Student: How does a binder grip a surface where acidic side chains crowd around a small hydrophobic patch? The target is the bacterial toxin HigB-2: MLTFIELHPFATVRDKYLNDDEFAALQLYLTEHPDKGDVIPHSGGCRKLRWAIEGRGKRGGVRVIYFLRLNPGQIVLVTMYAKNVQENIDPKLLRRLKEVFENG

The starting nanobody, numbered sequentially along its chain, is: QVQLQESGGGLVQAGGSLRLSCAVSGIPSGTYVNYWYRQAPGKQRELVAIIMKSGKTKYADSAKGRFTISRDNTKNTVYLQMDNLKPEDTAVYYCNAYEGRAQYWGQGTQVTVSS

In silico complex, binder last:
Amino acid sequence: MLTFIELHPFATVRDKYLNDDEFAALQLYLTEHPDKGDVIPHSGGCRKLRWAIEGRGKRGGVRVIYFLRLNPGQIVLVTMYAKNVQENIDPKLLRRLKEVFENG
Amino acid sequence: QVQLQESGGGLVQAGGSLRLSCAVSGIPSGTYVNYWYRQAPGKQRELVAIIMKSGKTKYADSAKGRFTISRDNTKNTVYLQMDNLKPEDTAVYYCNAYEGRAQYWGQGTQVTVSS
Repeated sequence: MLTFIELHPFATVRDKYLNDDEFAALQLYLTEHPDKGDVIPHSGGCRKLRWAIEGRGKRGGVRVIYFLRLNPGQIVLVTMYAKNVQENIDPKLLRRLKEVFENG
Repeated sequence: QVQLQESGGGLVQAGGSLRLSCAVSGIPSGTYVNYWYRQAPGKQRELVAIIMKSGKTKYADSAKGRFTISRDNTKNTVYLQMDNLKPEDTAVYYCNAYEGRAQYWGQGTQVTVSS
């Protein structure tokens, strides 16, 4: 069972997409299914979860970028965006964010 | 300053019940999501239960049907009622609060379930 860390890009945008109750639902889901997100090639092990916010029709879909740290057992939330936003997330940026967190 | 203080832990026989309390100060009732976690010796801390700002509750599979999380907004206190306790429920139980981007932890309370 894992605890959660929010990196700055995630923390900056979370309120735009999720209220606190919706975030708690996401956290429980990831606790139960930490491997559900697809591995992003060349990102150093970041994953993309396609998440449908319960009870939200038009804005039901978000993408959550995260990675797992097995010692000490953490889910590290990197960033998120809505499925209708066509952002290309550079895998090298994700790798660097992960490296800064792990060395910091 | 935000403070969370757990209480109500102790020694109980298998099949018994305990009610844990988490007194919250420094943030208004209704402005945060509250979590209960537990950590058995040598194991990772695990999520047990959530009570949302709306009052909606969610439980880990290990807790469903036996544990009930609740909140008294007038006392700014969150509870975990634990029934039909088993030796595998032995752990330090931690209260956690999430208010926006801020996360706060209590110091924990020991629950020991003897067979």

Tutor: It must pay for displacing water from those charges while fitting the patch. A target helix presents Asp20 and Asp21 beside Phe23, Ala24, Ala25, Gln27 and Leu28, with Glu6, Arg14 and Asp15 nearby. All structures and binding outcomes here are computed, not measured.

Student: Round one mutates the binder's Met52 to Leu, in CDR2. Methionine rests against the target's Asp21, Ala24 and Ala25. Is the result predicted to bind worse?

Tutor: No, it is predicted to bind better, and becomes the current lead. Leucine touches only Asp21, while the binder's Tyr37 reaches the target's Thr3. The shorter side chain may let its neighbours settle differently, though the contacts offer no clear explanation.

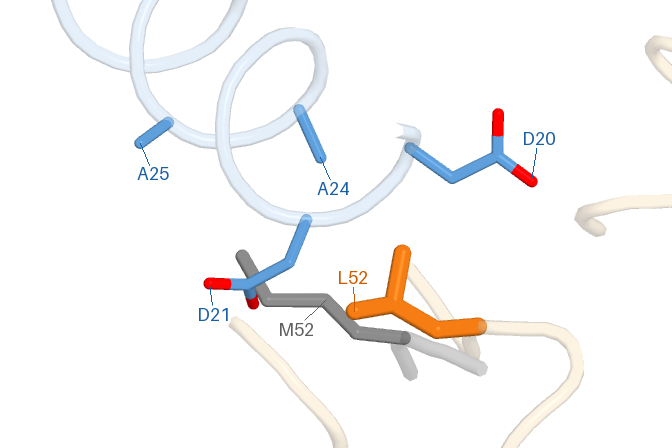
Met52 to Leu beside the target's Asp20, Asp21, Ala24 and Ala25, with the old side chain gray, the new one orange and target residues blue. These views use one predicted model apiece and draw its polar contacts as dashes; the text counts only contacts that most of the models share.

Student: Next is Tyr98 to Arg, in CDR3. Tyrosine hydrogen-bonds to the target's Glu6 and touches Phe23. Is this variant a poorer binder than the current lead?

Tutor: No, it is modelled as equivalent, so the lead stays. Arginine keeps Phe23 and trades Glu6 for a salt bridge with Asp20, but approaches the target's positive Arg14. Attraction and repulsion may cancel.

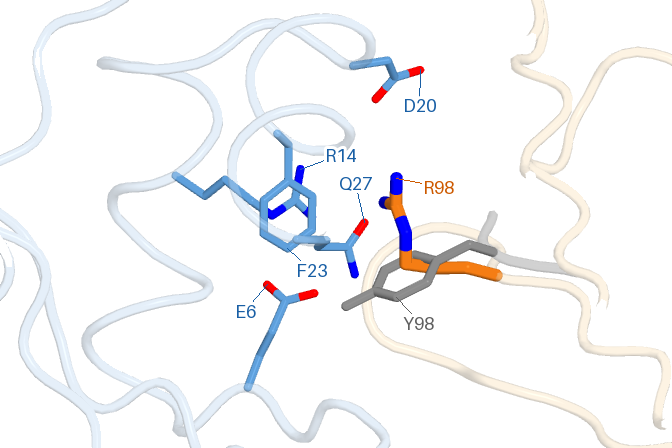
Tyr98 to Arg near the target's Glu6, Arg14, Asp20 and Phe23.

Student: Ile50, in CDR2, sits against the target's Ala24. Should I expect Ile50 to Phe to leave binding intact, or change it?

Tutor: Expect a change for the worse. No reliable complex emerges, so I can only infer that the ring is too bulky for the space against the helix.

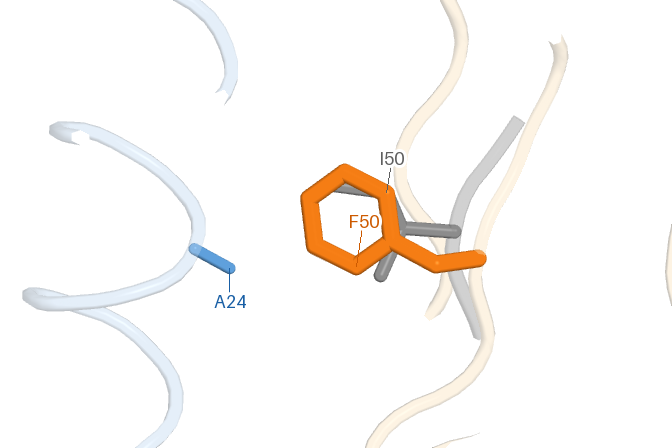
Ile50 to Phe beside the target's Ala24.

Student: In CDR3, the backbone of Gly100 hydrogen-bonds to the target's Arg14. Would you expect Gly100 to Tyr to help engagement?

Tutor: No, it should hinder it, and the binder's placement becomes uncertain. A large ring may not fit where the loop approaches the target so closely.

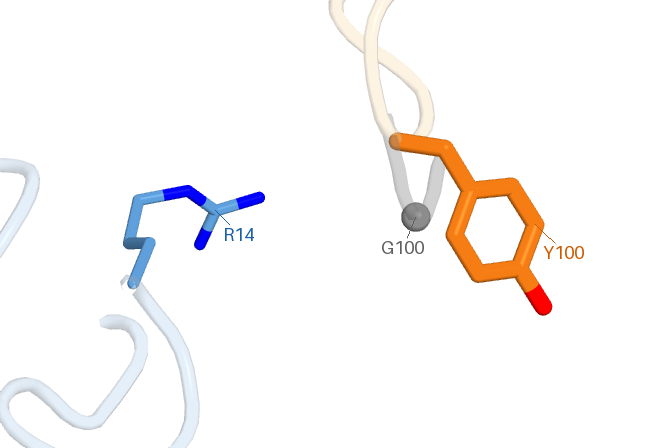
Gly100 to Tyr beside the target's Arg14.

Student: Now come Lys53 to Arg in CDR2, with Glu99 to Arg and Gly100 to Ser in CDR3. Lysine forms a salt bridge with the target's Asp20, glutamate has no steady partner, and glycine bonds to Arg14. Assess whether they damage binding.

Tutor: They don't; predicted binding improves, and all three enter the current lead. Arg53 touches both of the target's aspartates, making a salt bridge and a backbone hydrogen bond with Asp21. Arg99 only grazes Asp20, while the backbone of Ser100 bonds to it. Added positive charge plausibly suits this acidic patch, but this round cannot apportion credit.

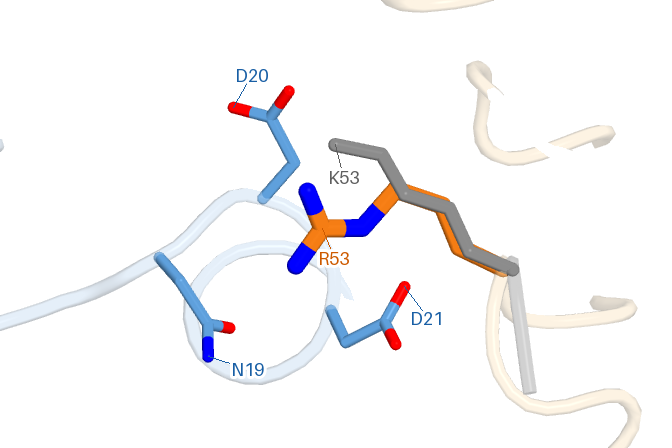
Lys53 to Arg near the target's Asn19, Asp20 and Asp21, with the old binder laid onto the new pose.

Student: Leu52 touches just the target's Asp21. Is predicted binding lower or higher after Leu52 to Phe?

Tutor: Lower. The ring also reaches Ala24 and Ala25, as methionine did, while the binder's Lys58 loses Ala25. Both larger residues fare worse than leucine, suggesting that extra contact here crowds the helix.

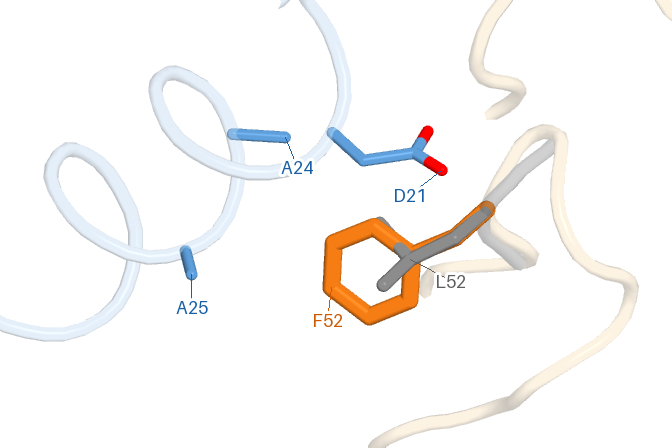
Leu52 to Phe beside the target's Asp21, Ala24 and Ala25.

Student: Arg53 holds that salt bridge with the target's Asp21. Is the binder worse after Arg53 to Lys?

Tutor: Yes, it is predicted to bind worse. Lysine keeps the backbone bond to Asp21 but turns its salt bridge to Asp20. This reversal isolates a contribution from arginine, whose broad guanidinium group may fit the aspartate pair better.

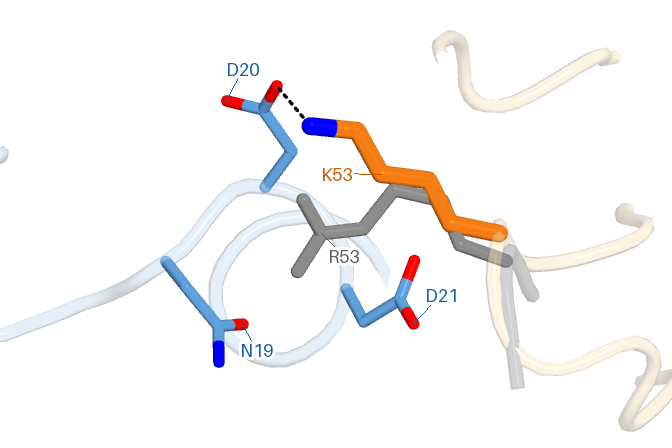
Arg53 to Lys near the target's Asn19, Asp20 and Asp21.

Student: In the current lead, Tyr98 hydrogen-bonds to the target's Arg14 and touches Asp20 and Phe23. Is the Tyr98 to Glu variant a poorer binder?

Tutor: No, it is computed to be equivalent, and tyrosine stays. Glutamate forms a salt bridge with Arg14 but sits near the negative Asp20. With both charges close by, either sign probably meets some repulsion.

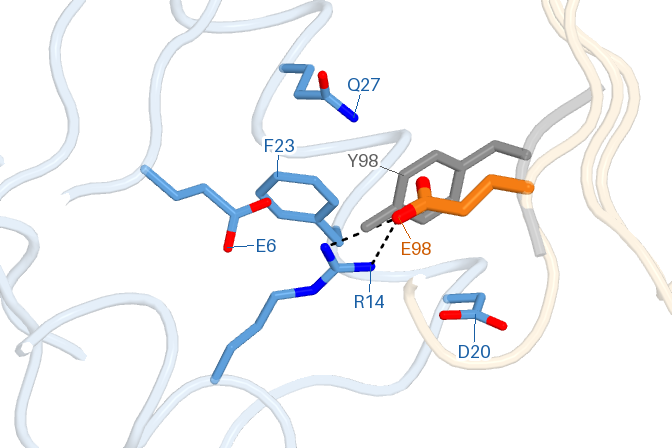
Tyr98 to Glu near the target's Glu6, Arg14, Asp20 and Phe23.

Student: Next come Tyr35 to Val in CDR1, Ser54 to Val in CDR2 and Arg101 to Gln in CDR3. Tyrosine touches the target's Ala24 and hydrogen-bonds to Gln27, and serine's backbone bonds to Asp21. Arginine bonds to the Ala11 backbone and pairs with Asp15, close to Arg14. Does binding stay intact, or change?

Tutor: It is predicted to change greatly for the worse, with no dependable pose. Several polar contacts are at stake together, so no single mutation can take the blame.

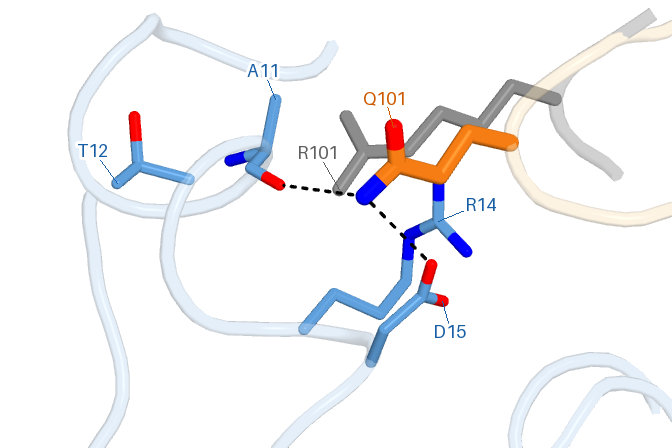
Arg101 to Gln near the target's Ala11, Thr12, Arg14 and Asp15.

Student: Would you expect Tyr35 to Asn alone, at that contact with the target's Ala24 and Gln27, to help engagement?

Tutor: No, it should hinder it severely, and the complex cannot be placed with confidence. Asparagine can hydrogen-bond, but probably lacks the ring's reach and packing surface.

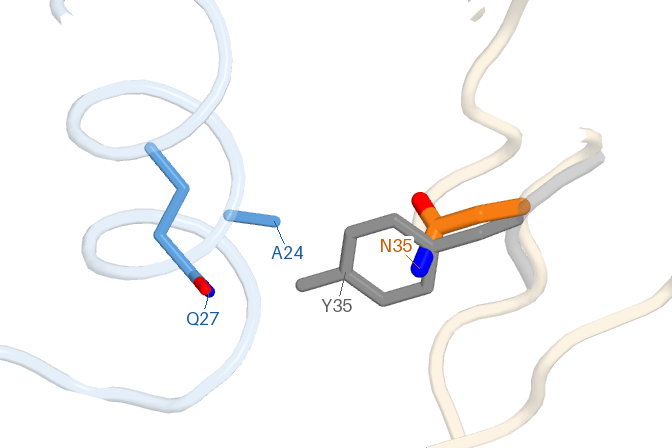
Tyr35 to Asn beside the target's Ala24 and Gln27.

Student: Assess whether Arg101 to Val damages binding, given arginine's contacts with the target's Ala11, Arg14 and Asp15.

Tutor: It does; predicted binding suffers. The pose shifts, valine lands against Glu6, and the binder's Val33 leaves the target's Asp20 and Asp21. A side chain unable to hydrogen-bond may anchor this polar edge poorly.

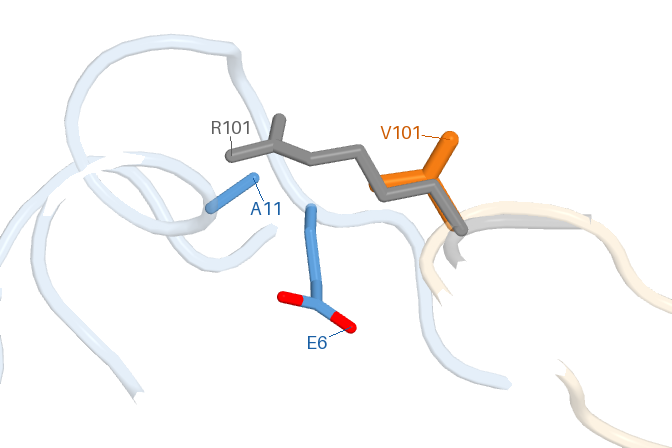
Arg101 to Val near the target's Glu6 and Ala11, with the old binder laid onto the new pose.

Student: Tyr98 still meets the target's Arg14, Asp20 and Phe23. Is binding lower or higher after Tyr98 to Pro?

Tutor: Much lower in the prediction, which finds no convincing arrangement. Since arginine and glutamate are tolerated, proline's rigid backbone and missing amide hydrogen probably distort the base of CDR3.

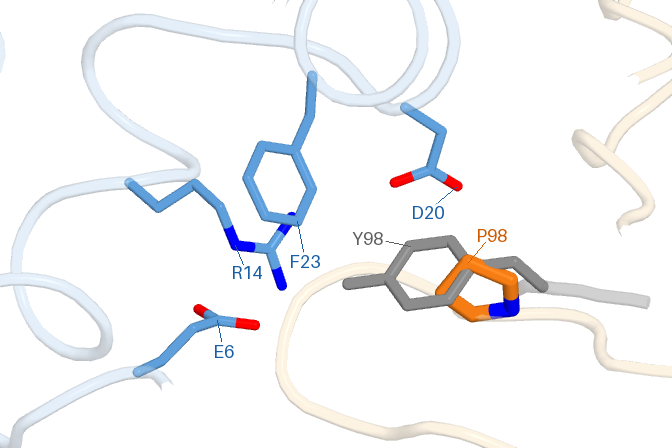
Tyr98 to Pro near the target's Glu6, Arg14, Asp20 and Phe23.

Student: Is the binder worse after Arg53 to Met, where arginine lies against the target's Asp20 and Asp21?

Tutor: Yes, it is predicted to bind far worse, without a trustworthy pose. Methionine is long and flexible but uncharged, so it would presumably cover the aspartates without compensating them.

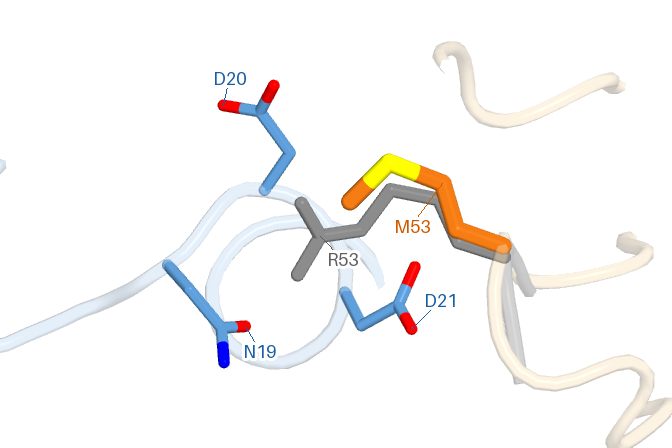
Arg53 to Met near the target's Asn19, Asp20 and Asp21.

Student: Tyr98 to Arg returns, now in a lead carrying Arg53, Arg99 and Ser100, where tyrosine contacts the target's Arg14, Asp20 and Phe23. Is this variant a poorer binder?

Tutor: No, it is modelled as a better binder and becomes the current lead. Arginine still touches Phe23 and lies near Arg14, but this time its salt bridge goes to Glu6. The binder's Ser100 gains hydrogen bonds to the target's Arg14 and Asp15, while its Arg101 loses Asp15. The altered neighbours may steer arginine to a better partner, so a mutation's value can depend on its background.

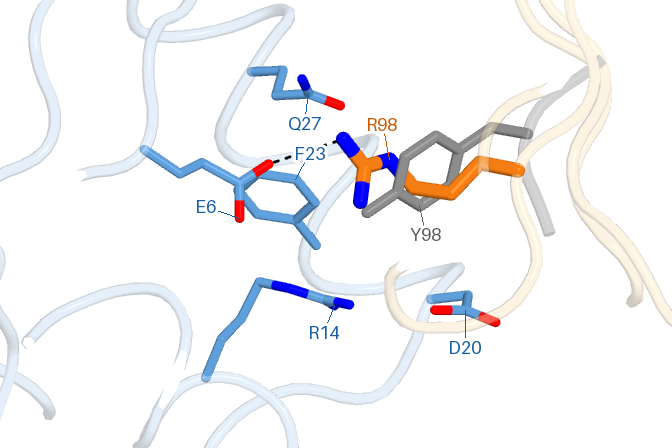
Tyr98 to Arg near the target's Glu6, Arg14, Asp20 and Phe23.

Student: Arg99 merely brushes the target's Asp20. Should I expect Arg99 to Tyr to leave binding intact, or change it?

Tutor: Expect a large change for the worse. Tyrosine also just brushes Asp20, so direct contact doesn't explain it. The binder's Ser100 loses its bonds to Arg14 and Asp15, hinting that Arg99 supports the loop's shape, or perhaps helps through its charge.

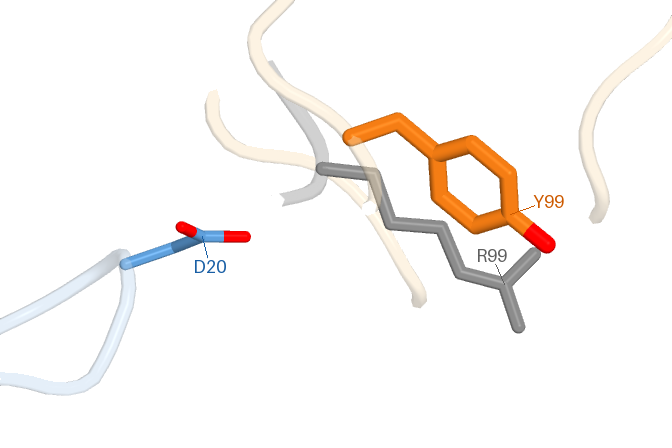
Arg99 to Tyr beside the target's Asp20.

Student: Tyr35 now rests on the target's Ala24 and Gln27, hydrogen-bonding to the latter. Would you expect Tyr35 to Phe to help engagement?

Tutor: No, it should hinder it. The ring keeps both packing contacts but loses the hydrogen bond. Asparagine's predicted loss is larger, suggesting that the ring provides the fit and the hydroxyl adds to it.

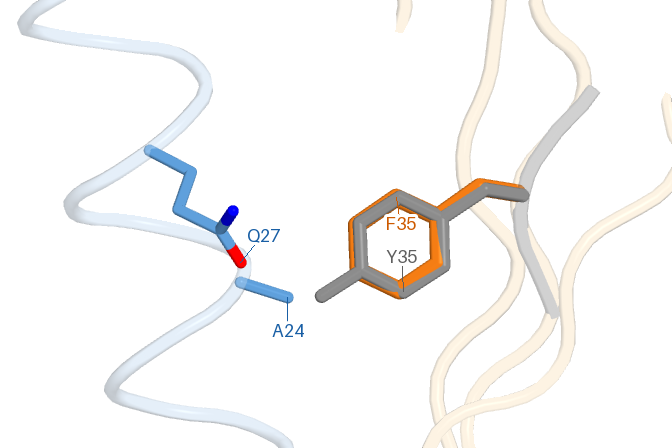
Tyr35 to Phe beside the target's Ala24 and Gln27.

Student: Lys56, in CDR2, forms a salt bridge with Glu54 in a target loop. Assess whether Lys56 to Arg damages binding.

Tutor: It doesn't; computed binding is stable, and lysine stays. Arginine makes the same salt bridge, so either positive group seems to serve.

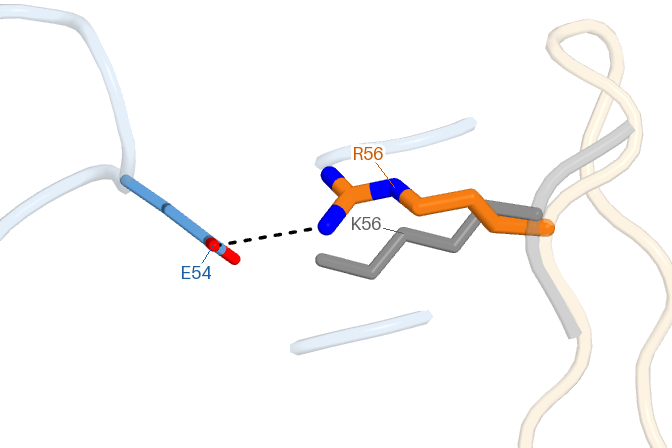
Lys56 to Arg beside the target's Glu54.

Student: Arg53 still engages the target's Asp20 and Asp21. Is binding lower or higher after Arg53 to Leu?

Tutor: It is predicted to be far lower, with no settled binding mode. Like methionine, leucine offers the carboxylates no charge, which likely explains why both cost more than lysine.

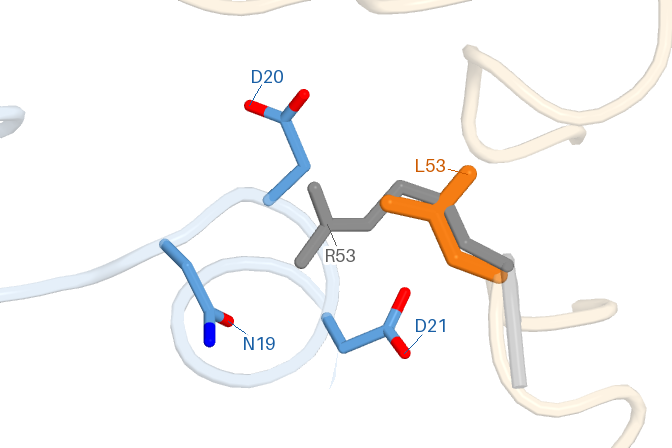
Arg53 to Leu near the target's Asn19, Asp20 and Asp21.

Student: In the current lead, Arg101 hydrogen-bonds to the backbone of the target's Ala11 and Thr12. Is the binder worse after Arg101 to Asn?

Tutor: No, it is predicted to bind better, and takes the lead. Asparagine hydrogen-bonds to the target's Arg14 instead. A neutral amide may suit that positive neighbour while offering the polarity that valine lacks.

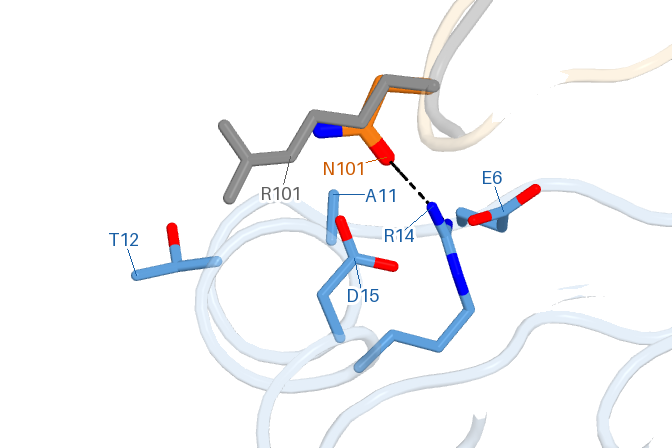
Arg101 to Asn near the target's Ala11, Thr12, Arg14 and Asp15.

Student: Which design comes out best overall?

Tutor: This one, carrying Leu52, Arg53, Arg98, Arg99, Ser100 and Asn101: QVQLQESGGGLVQAGGSLRLSCAVSGIPSGTYVNYWYRQAPGKQRELVAIILRSGKTKYADSAKGRFTISRDNTKNTVYLQMDNLKPEDTAVYYCNARRSNAQYWGQGTQVTVSS

It is predicted to bind far better than the start, though its modelled interface is only moderately confident.

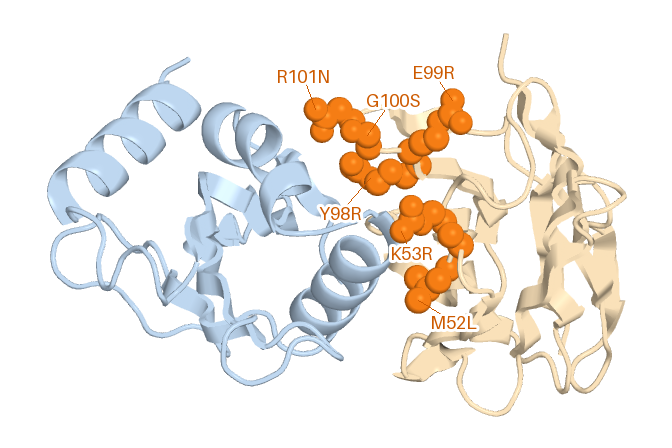
The final complex, with the target pale blue, the binder pale orange and side chains that differ from the start as orange spheres.

Student: So what does this target want from a binder?

Tutor: The predictions favor positive charge facing its acids: Arg53 at the target's Asp20 and Asp21, Arg99 nearby, lysine or arginine at 56 for Glu54, and, with this CDR3, Arg98 for Glu6. Against the helix, they favor Tyr35 with both ring and hydroxyl for Ala24 and Gln27, and the aliphatic Ile50 and Leu52. Toward the target's Arg14 and Asp15, they favor small, neutral hydrogen-bonding residues such as Ser100 and Asn101. They disfavor aromatic rings at binder positions 50, 52, 99 and 100, hydrophobic replacements at 53 and 101, a short side chain at 35, and proline at 98.